# Substitutions in a nanobody directed at a 4-oxalocrotonate tautomerase-like protein

The target was a 4-oxalocrotonate tautomerase-like domain-containing protein from Burkholderiaceae.

Target sequence: MPTLEVYLPQGHADDRKASLIQGLTQATVDAIGAPAESVRILLSELPATNIGLGGKLTPAGLPVIIAILIAGRTDAQKEALIAALSETSVAVLDVPLQATRVIIKDIPNTSFGLGGQTARALGR

Starting nanobody, numbered sequentially along the chain: QLQLVESGGGLVQAGGSMRLSCAASGTISGYEMGWHRQAPGKQRELVAKIYRGATLYDDSVKGRFTISRDNTKNTVYLQMNSLKVEDTAVYYCAATGLRGGGKTYWGQGTQVTVSS

Structure prediction before any mutation:
Amino acid sequence: MPTLEVYLPQGHADDRKASLIQGLTQATVDAIGAPAESVRILLSELPATNIGLGGKLTPAGLPVIIAILIAGRTDAQKEALIAALSETSVAVLDVPLQATRVIIKDIPNTSFGLGGQTARALGR
Amino acid sequence: QLQLVESGGGLVQAGGSMRLSCAASGTISGYEMGWHRQAPGKQRELVAKIYRGATLYDDSVKGRFTISRDNTKNTVYLQMNSLKVEDTAVYYCAATGLRGGGKTYWGQGTQVTVSS
């Protein structure tokens, strides 16, 4: 049940953001086999004055994707996820590959809640 | 060496519909697939592209054209509805690898002519 926090600059049209959500969902399905309906994506748009890299304001500090996963995926699956999310960002946002940053956070199944129950209590 | 072959072009009246196909010689699942067009005396321009279910369209075709792909058949489609005379062009299929300065492979093109 992956949760993606996606930070991107303001200014993208609504249909581009919709395409990004579709592409990042499919990238997650392809890379780690998660069901598409279990993938949650939150887009956060930042104004140019809120994006820094190397001490300077620049849109080159984005996109950043934080992928929160229940622990248990292999190193190969994580590599595939990083690549697929990065490539999707390039395709949809027209950014250079080097501008993409993907961070994977593994969490225990006791630290993920759905409907008031832990993922462990739900058999996950 | 990926090879791309377009088909389905021809003559159509304004307001009509047409579907283009692009058959690839190999696996397309890792590629960004796209359709471009070139009208006489103009630069080749992007029409639509698709990667992992993400689609993007040029503003001039939004709501009228739909790109899709079938990875099991290594085929990409462009459904063109509500055609206008200004859609007249040679349409090219493209496949782009997104890693390492990715190379673009081009088809030979298929003519679409929209008559008034």

All structures and effects on binding described here came from computation rather than experiment.

(1) Introducing p.Arg99Ala into CDR3 lowered the binder's predicted affinity. Arg99 had rested against target Glu87 and formed a salt bridge with it, whereas alanine scarcely reached that residue. The neighbouring binder residue Leu98 also lost its contact with Glu87, suggesting that the arginine both paired a charge and helped position the loop. The starting design remained the incumbent.

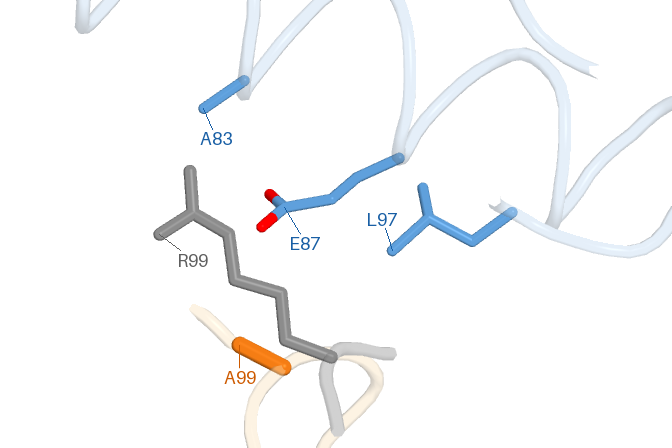
The p.Arg99Ala site near target Ala83, Glu87 and Leu97, with the old side chain gray, the new one orange and target residues blue. Dashes in these pictures mark polar contacts in a single prediction; only those that persist from model to model count as bonds in the text.

(2) Against the incumbent, p.Arg52Tyr and p.Leu56Val in CDR2 were together predicted to make a poorer binder. Tyr52 lay against target Gln26, Ala27, Asp30 and Ala84 but lacked the arginine's salt bridges to Asp30 and Glu87. Val56 kept the leucine's contact with target Arg16 and lost that with Val92. Either loss could have contributed, and the pair was discarded.

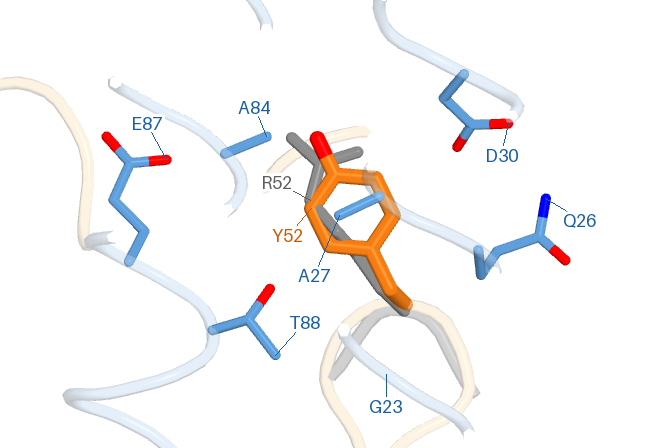
The p.Arg52Tyr substitution beside target Gln26, Ala27, Asp30, Ala84 and Glu87.

(3) Modelled binding by the p.Lys49His variant trailed far behind that of the incumbent. In CDR2, Lys49 had formed a hydrogen bond to the backbone of target Ala91 and a salt bridge with Asp94. Histidine, shorter and mostly uncharged, probably could not serve both partners, although the variant could not be placed reliably enough to examine its contacts. Lysine was retained.

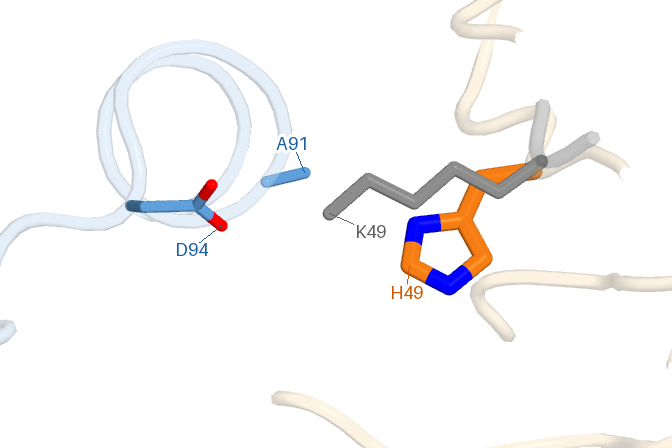
The p.Lys49His substitution with target Ala91 and Asp94.

(4) The computed affinity of the p.Gly53Ser variant appeared far lower than the incumbent's. This CDR2 glycine had only grazed target Gln22, yet with serine no dependable binding arrangement emerged. So light a contact did not explain the result; the loop may have needed a backbone shape or a tight clearance that glycine permits. Gly53 stayed.

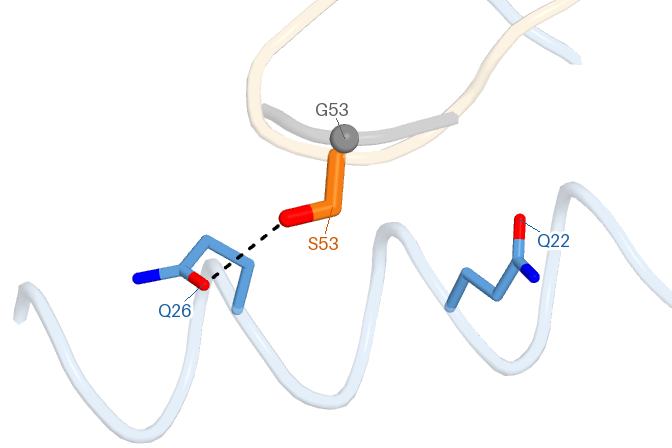
The p.Gly53Ser substitution near target Gln22 and Gln26.

(5) The mutant carrying p.Glu32Ile and p.Leu56Val was expected to bind more avidly than the incumbent. In CDR1, Ile32 packed against target Ala91, which the glutamate had hardly reached. Val56 this time preserved contact with both target Arg16 and Val92. Elsewhere, binder Leu98 gained contact with target Val90, while binder Arg99 ceased packing against target Glu87 but kept its salt bridge. A nonpolar side chain plausibly suited the Ala91 methyl group better than a carboxylate, although neither substitution was tested alone. Both were carried forward.

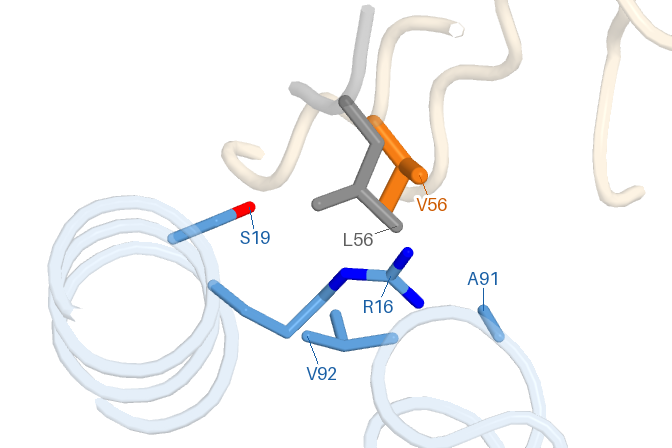
The p.Leu56Val substitution among target Arg16, Ser19, Ala91 and Val92.

(6) Introducing p.Tyr51Leu into CDR2 raised the predicted affinity. Leucine gave up the tyrosine's hydrogen bond to target Glu87 and its contact with Thr88, but still sat against Glu87 and Ala91. Binder Arg52 additionally reached target Ala84. The hydrogen bond was evidently dispensable, and the smaller side chain may have let the loop settle better against the helix. This variant became the incumbent.

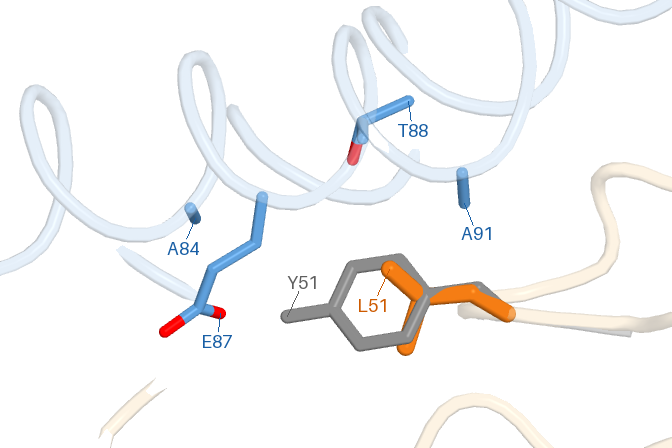
The p.Tyr51Leu substitution facing target Ala84, Glu87, Thr88 and Ala91.

(7) Relative to the incumbent, p.Lys49Arg with p.Ala54Arg was predicted to yield a much poorer binder. Lys49 had engaged target Ala91 and Asp94, and Ala54 had lightly touched target Ser19, Gly23 and Val92; the variant gave no trustworthy complex. Arginine preserved the charge at position 49 but may have altered the geometry there, or proved too bulky at 54. Neither substitution was kept.

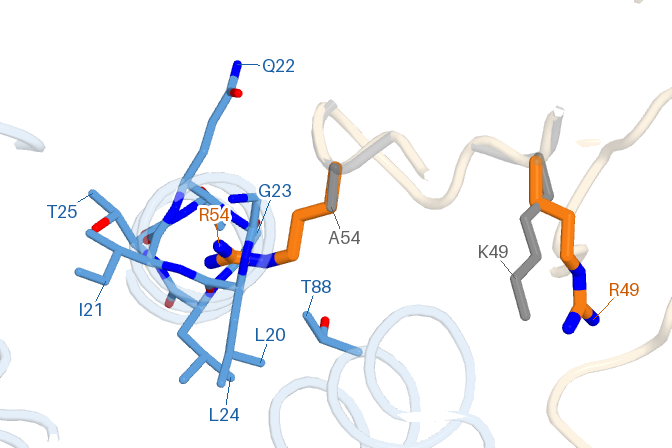
The p.Ala54Arg and p.Lys49Arg variant laid onto the earlier design's pose, with target residues including Ser19, Gly23 and Thr88.

(8) Predicted binding by the p.Val56Ile variant fell short of that of the incumbent. Both side chains lay against target Arg16 and Val92, so the contacts offered no explanation. The extra carbon brought no new partner, and valine was retained.

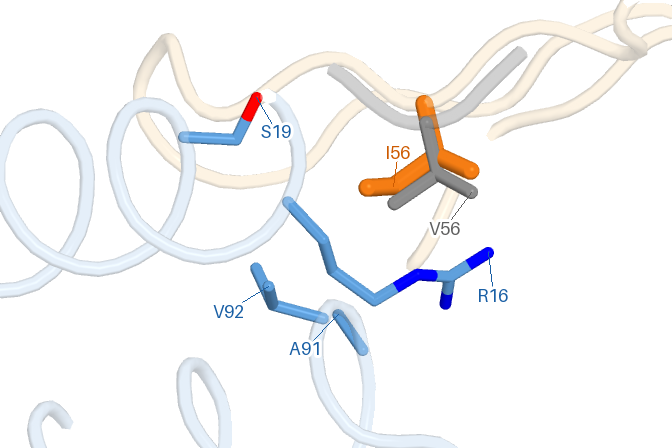
The p.Val56Ile substitution beside target Arg16 and Val92.

(9) With p.Lys49Ile and p.Arg52Trp, the computed affinity appeared far below the incumbent's. The substitutions removed the positive charges that had paired with target Asp94 through Lys49, and with target Asp30 and Glu87 through Arg52. The variant could not be positioned with confidence and was dropped. Hydrophobic replacements plausibly left these acidic groups without partners, but the round did not separate the two effects.

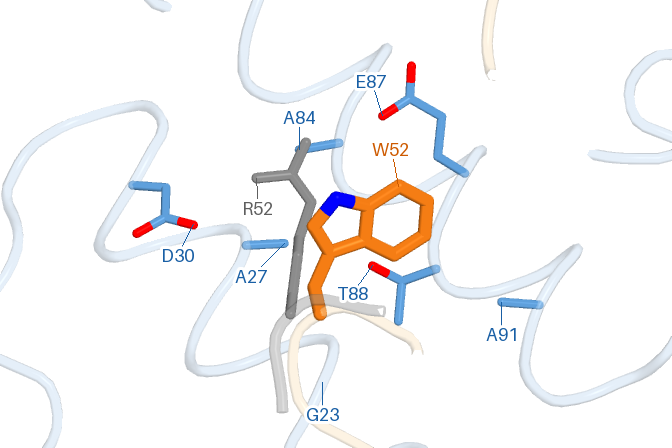
The p.Arg52Trp substitution, laid onto the earlier design's pose, near target Ala27, Asp30, Ala84 and Glu87.

(10) The mutant combining p.Thr55Ser and p.Val56Thr was expected to bind less avidly than the incumbent. Ser55 maintained the backbone hydrogen bond to target Ser19, and Thr56 still met target Arg16 and Val92. These unchanged contacts left the decline unexplained, though a hydroxyl in place of a methyl group may have suited Val92 less well. The pair was set aside.

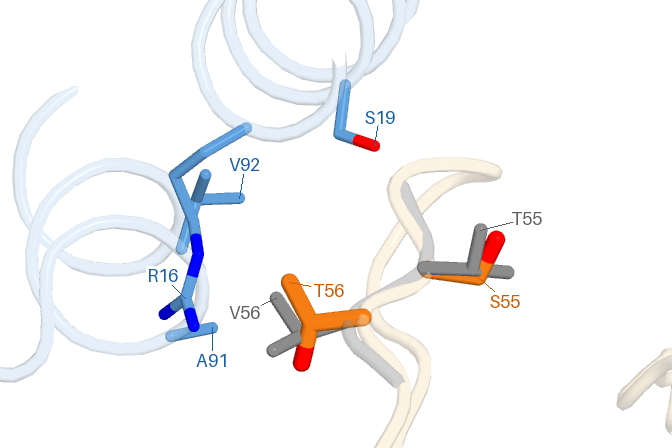
The p.Val56Thr and p.Thr55Ser substitutions with target Arg16, Ser19 and Val92.

(11) Introducing p.Ala54Gly and p.Gly97Arg reduced the modelled affinity. Gly54, like alanine, only skimmed target Ser19, Gly23 and Val92, and position 97 in CDR3 made no lasting target contact with either residue. The contacts revealed no cause, although removing or adding glycine can change loop flexibility. The incumbent stood.

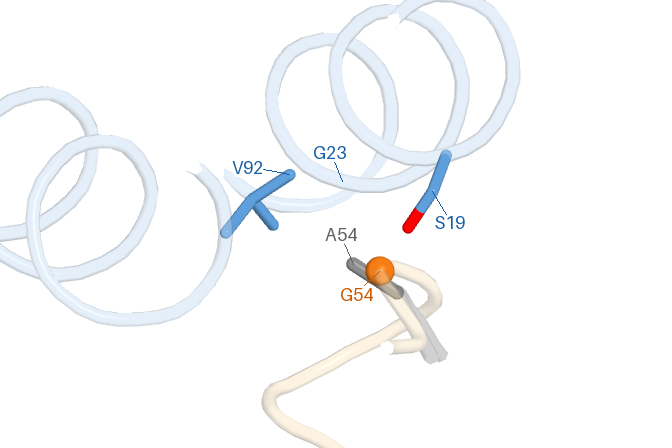
The p.Ala54Gly substitution opposite target Ser19, Gly23 and Val92.

(12) Against the incumbent, p.Thr55Ser with p.Val56Glu was predicted to leave a far poorer binder. No reliable complex was obtained, so the fate of the contacts with target Ser19, Arg16 and Val92 was unknown. Because round 10 shared Ser55, the steeper decline pointed to Glu56. A carboxylate was presumably ill suited to packing beside Val92, despite the nearby positive charge of Arg16. Both substitutions were rejected.

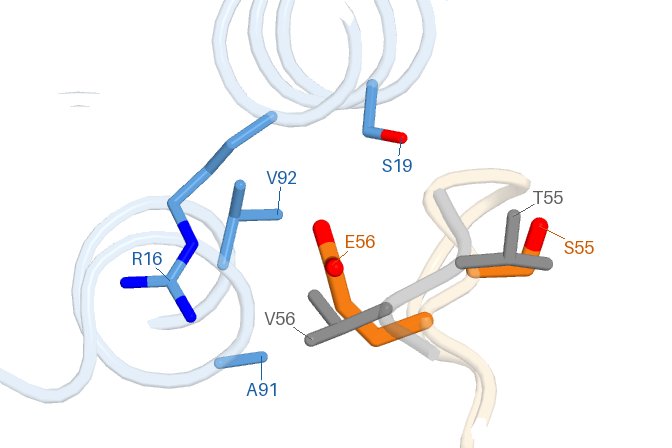
The p.Val56Glu and p.Thr55Ser substitutions near target Arg16, Ser19 and Val92.

(13) Computed binding by the variant bearing p.Gly30His and p.Thr96Ile surpassed that of the incumbent. Neither position, in CDR1 and CDR3 respectively, touched the target consistently before or after. The gain therefore had no direct explanation at the interface, though an effect on loop conformation was conceivable. Both substitutions were adopted.

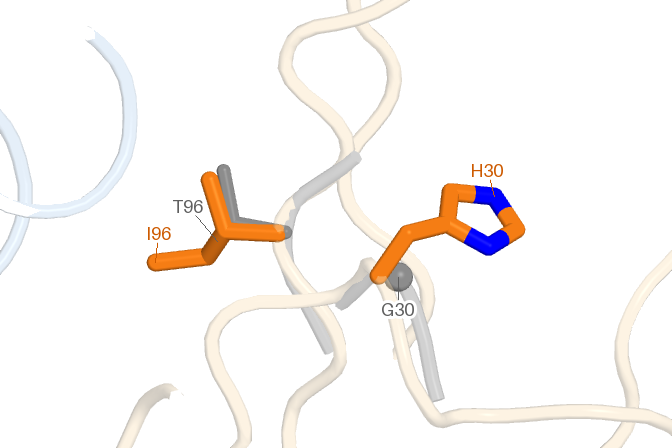
The p.Gly30His and p.Thr96Ile substitutions, with no target residue close enough to be drawn.

(14) The predicted affinity of the p.Gly102Arg variant appeared higher than the incumbent's. This CDR3 glycine had made no persistent contact, and arginine only brushed target Val90. The long side chain may have extended the edge of the interface, but it formed no salt bridge, and so marginal a contact hardly accounted for the gain. Arg102 was carried forward.

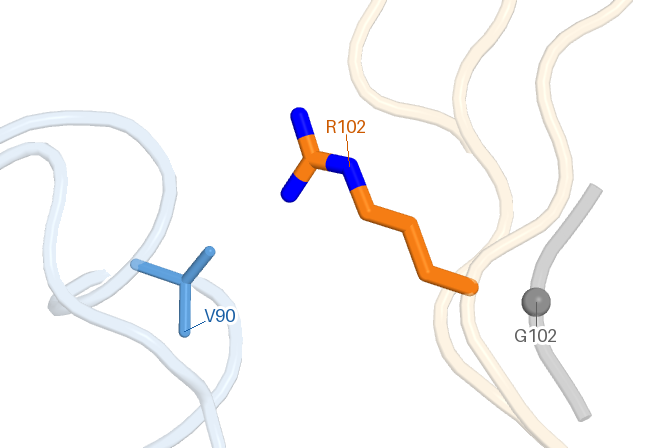
The p.Gly102Arg substitution and target Val90.

(15) The mutant with p.Arg52Tyr and p.Gly97Arg was expected to bind about as well as the incumbent. Tyr52 lost the salt bridges to target Asp30 and Glu87, but packed against the former and hydrogen-bonded to the latter while retaining Gln26, Ala27 and Ala84. Binder Arg97 found no steady partner. The new contacts may have offset the lost charge pairs, and the incumbent was kept.

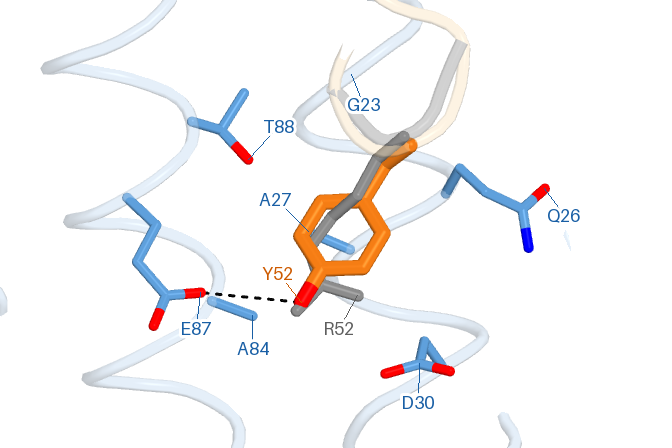
The p.Arg52Tyr substitution among target Gln26, Asp30, Ala84 and Glu87.

(16) Introducing p.Ala54Leu sharply lowered the predicted affinity. Leucine pressed against target Ser19, Gly23 and Val92, which alanine had merely grazed. However, binder Arg52 lost its packing with target Gln26 and Ala27 and its salt bridge with Asp30, and binder Asp59 came close to the similarly charged target Asp15. The added bulk seemed to have displaced the binder, gaining local contact at a greater cost elsewhere. Alanine was retained.

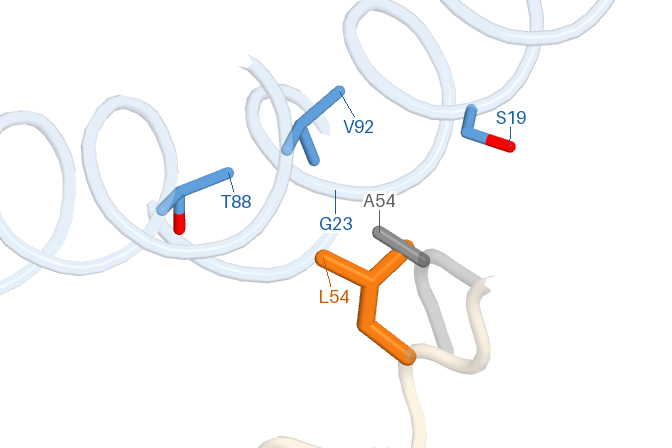
The p.Ala54Leu substitution beside target Ser19, Gly23, Thr88 and Val92.

(17) Compared with the incumbent, p.Arg52Tyr alone was predicted to leave binding essentially unchanged. The tyrosine spread across target Gly23, Gln26, Ala27, Asp30 and Ala84, and binder Arg99 regained its packing against target Glu87. Broader packing apparently compensated for the missing salt bridges, so their loss was not invariably as costly as round 2, on an earlier background, might have implied. Arg52 remained.

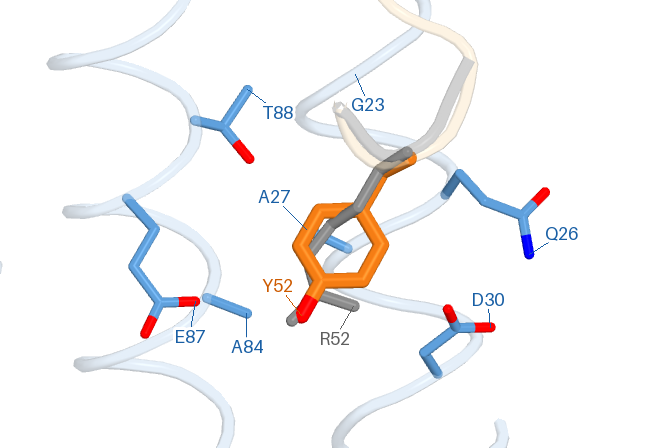
The p.Arg52Tyr substitution with target Gly23, Gln26, Ala27, Asp30 and Ala84.

(18) Modelled binding by the p.Thr104Asp variant trailed that of the incumbent. Neither residue at this CDR3 position held a target contact, leaving the cause uncertain. An added negative charge may have been unfavourable towards a site containing several acidic residues. The substitution was discarded.

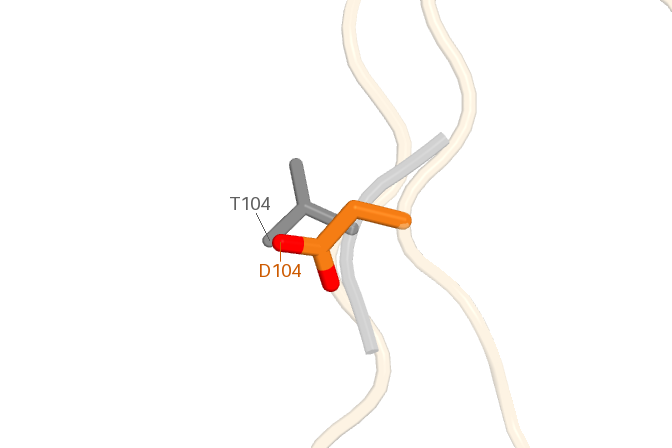
The p.Thr104Asp substitution, with no target residue near enough to be drawn.

The best design overall emerged from round 14 and was predicted to bind far better than the starting nanobody, with a confidently modelled interface. It carried p.Gly30His, p.Glu32Ile, p.Tyr51Leu, p.Leu56Val, p.Thr96Ile and p.Gly102Arg.

Final sequence: QLQLVESGGGLVQAGGSMRLSCAASGTISHYIMGWHRQAPGKQRELVAKILRGATVYDDSVKGRFTISRDNTKNTVYLQMNSLKVEDTAVYYCAAIGLRGGRKTYWGQGTQVTVSS

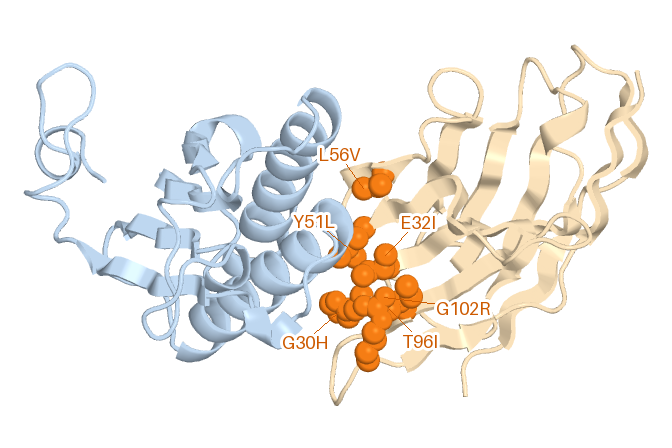
The whole final complex, with the target pale blue, the binder pale orange and side chains that differ from the start shown as orange spheres.

Taken together, the predictions favoured a binder that met the acidic residues of this largely helical site with positive charges. Binder Lys49 paired with target Asp94 and the Ala91 backbone, and every variant replacing it fared far worse, although only histidine was tested alone. Binder Arg99 paired with target Glu87, and framework Lys62, which was never varied, with target Asp15. Binder Arg52 bridged target Asp30 and Glu87, though tyrosine served about equally in the final background.

Between these charges, the predictions favoured moderately sized aliphatic side chains: binder Ile32 against target Ala91, Leu51 against target Glu87 and Ala91, Val56 against target Arg16 and Val92, and Leu98 against target Glu87 and Val90. They also favoured keeping binder Gly53 and Ala54 small, next to the backbone hydrogen bond from Thr55 to target Ser19. The binder's His30 and Ile96, as a pair, and its Arg102 helped with little or no direct contact.

The changes to avoid, on these predictions, were removal of the binder's Lys49 or Arg99, added bulk at 53 or 54, isoleucine at 56, and acidic residues at 56 or 104. Additional contact at one position was no advantage when it came at the expense of interactions elsewhere.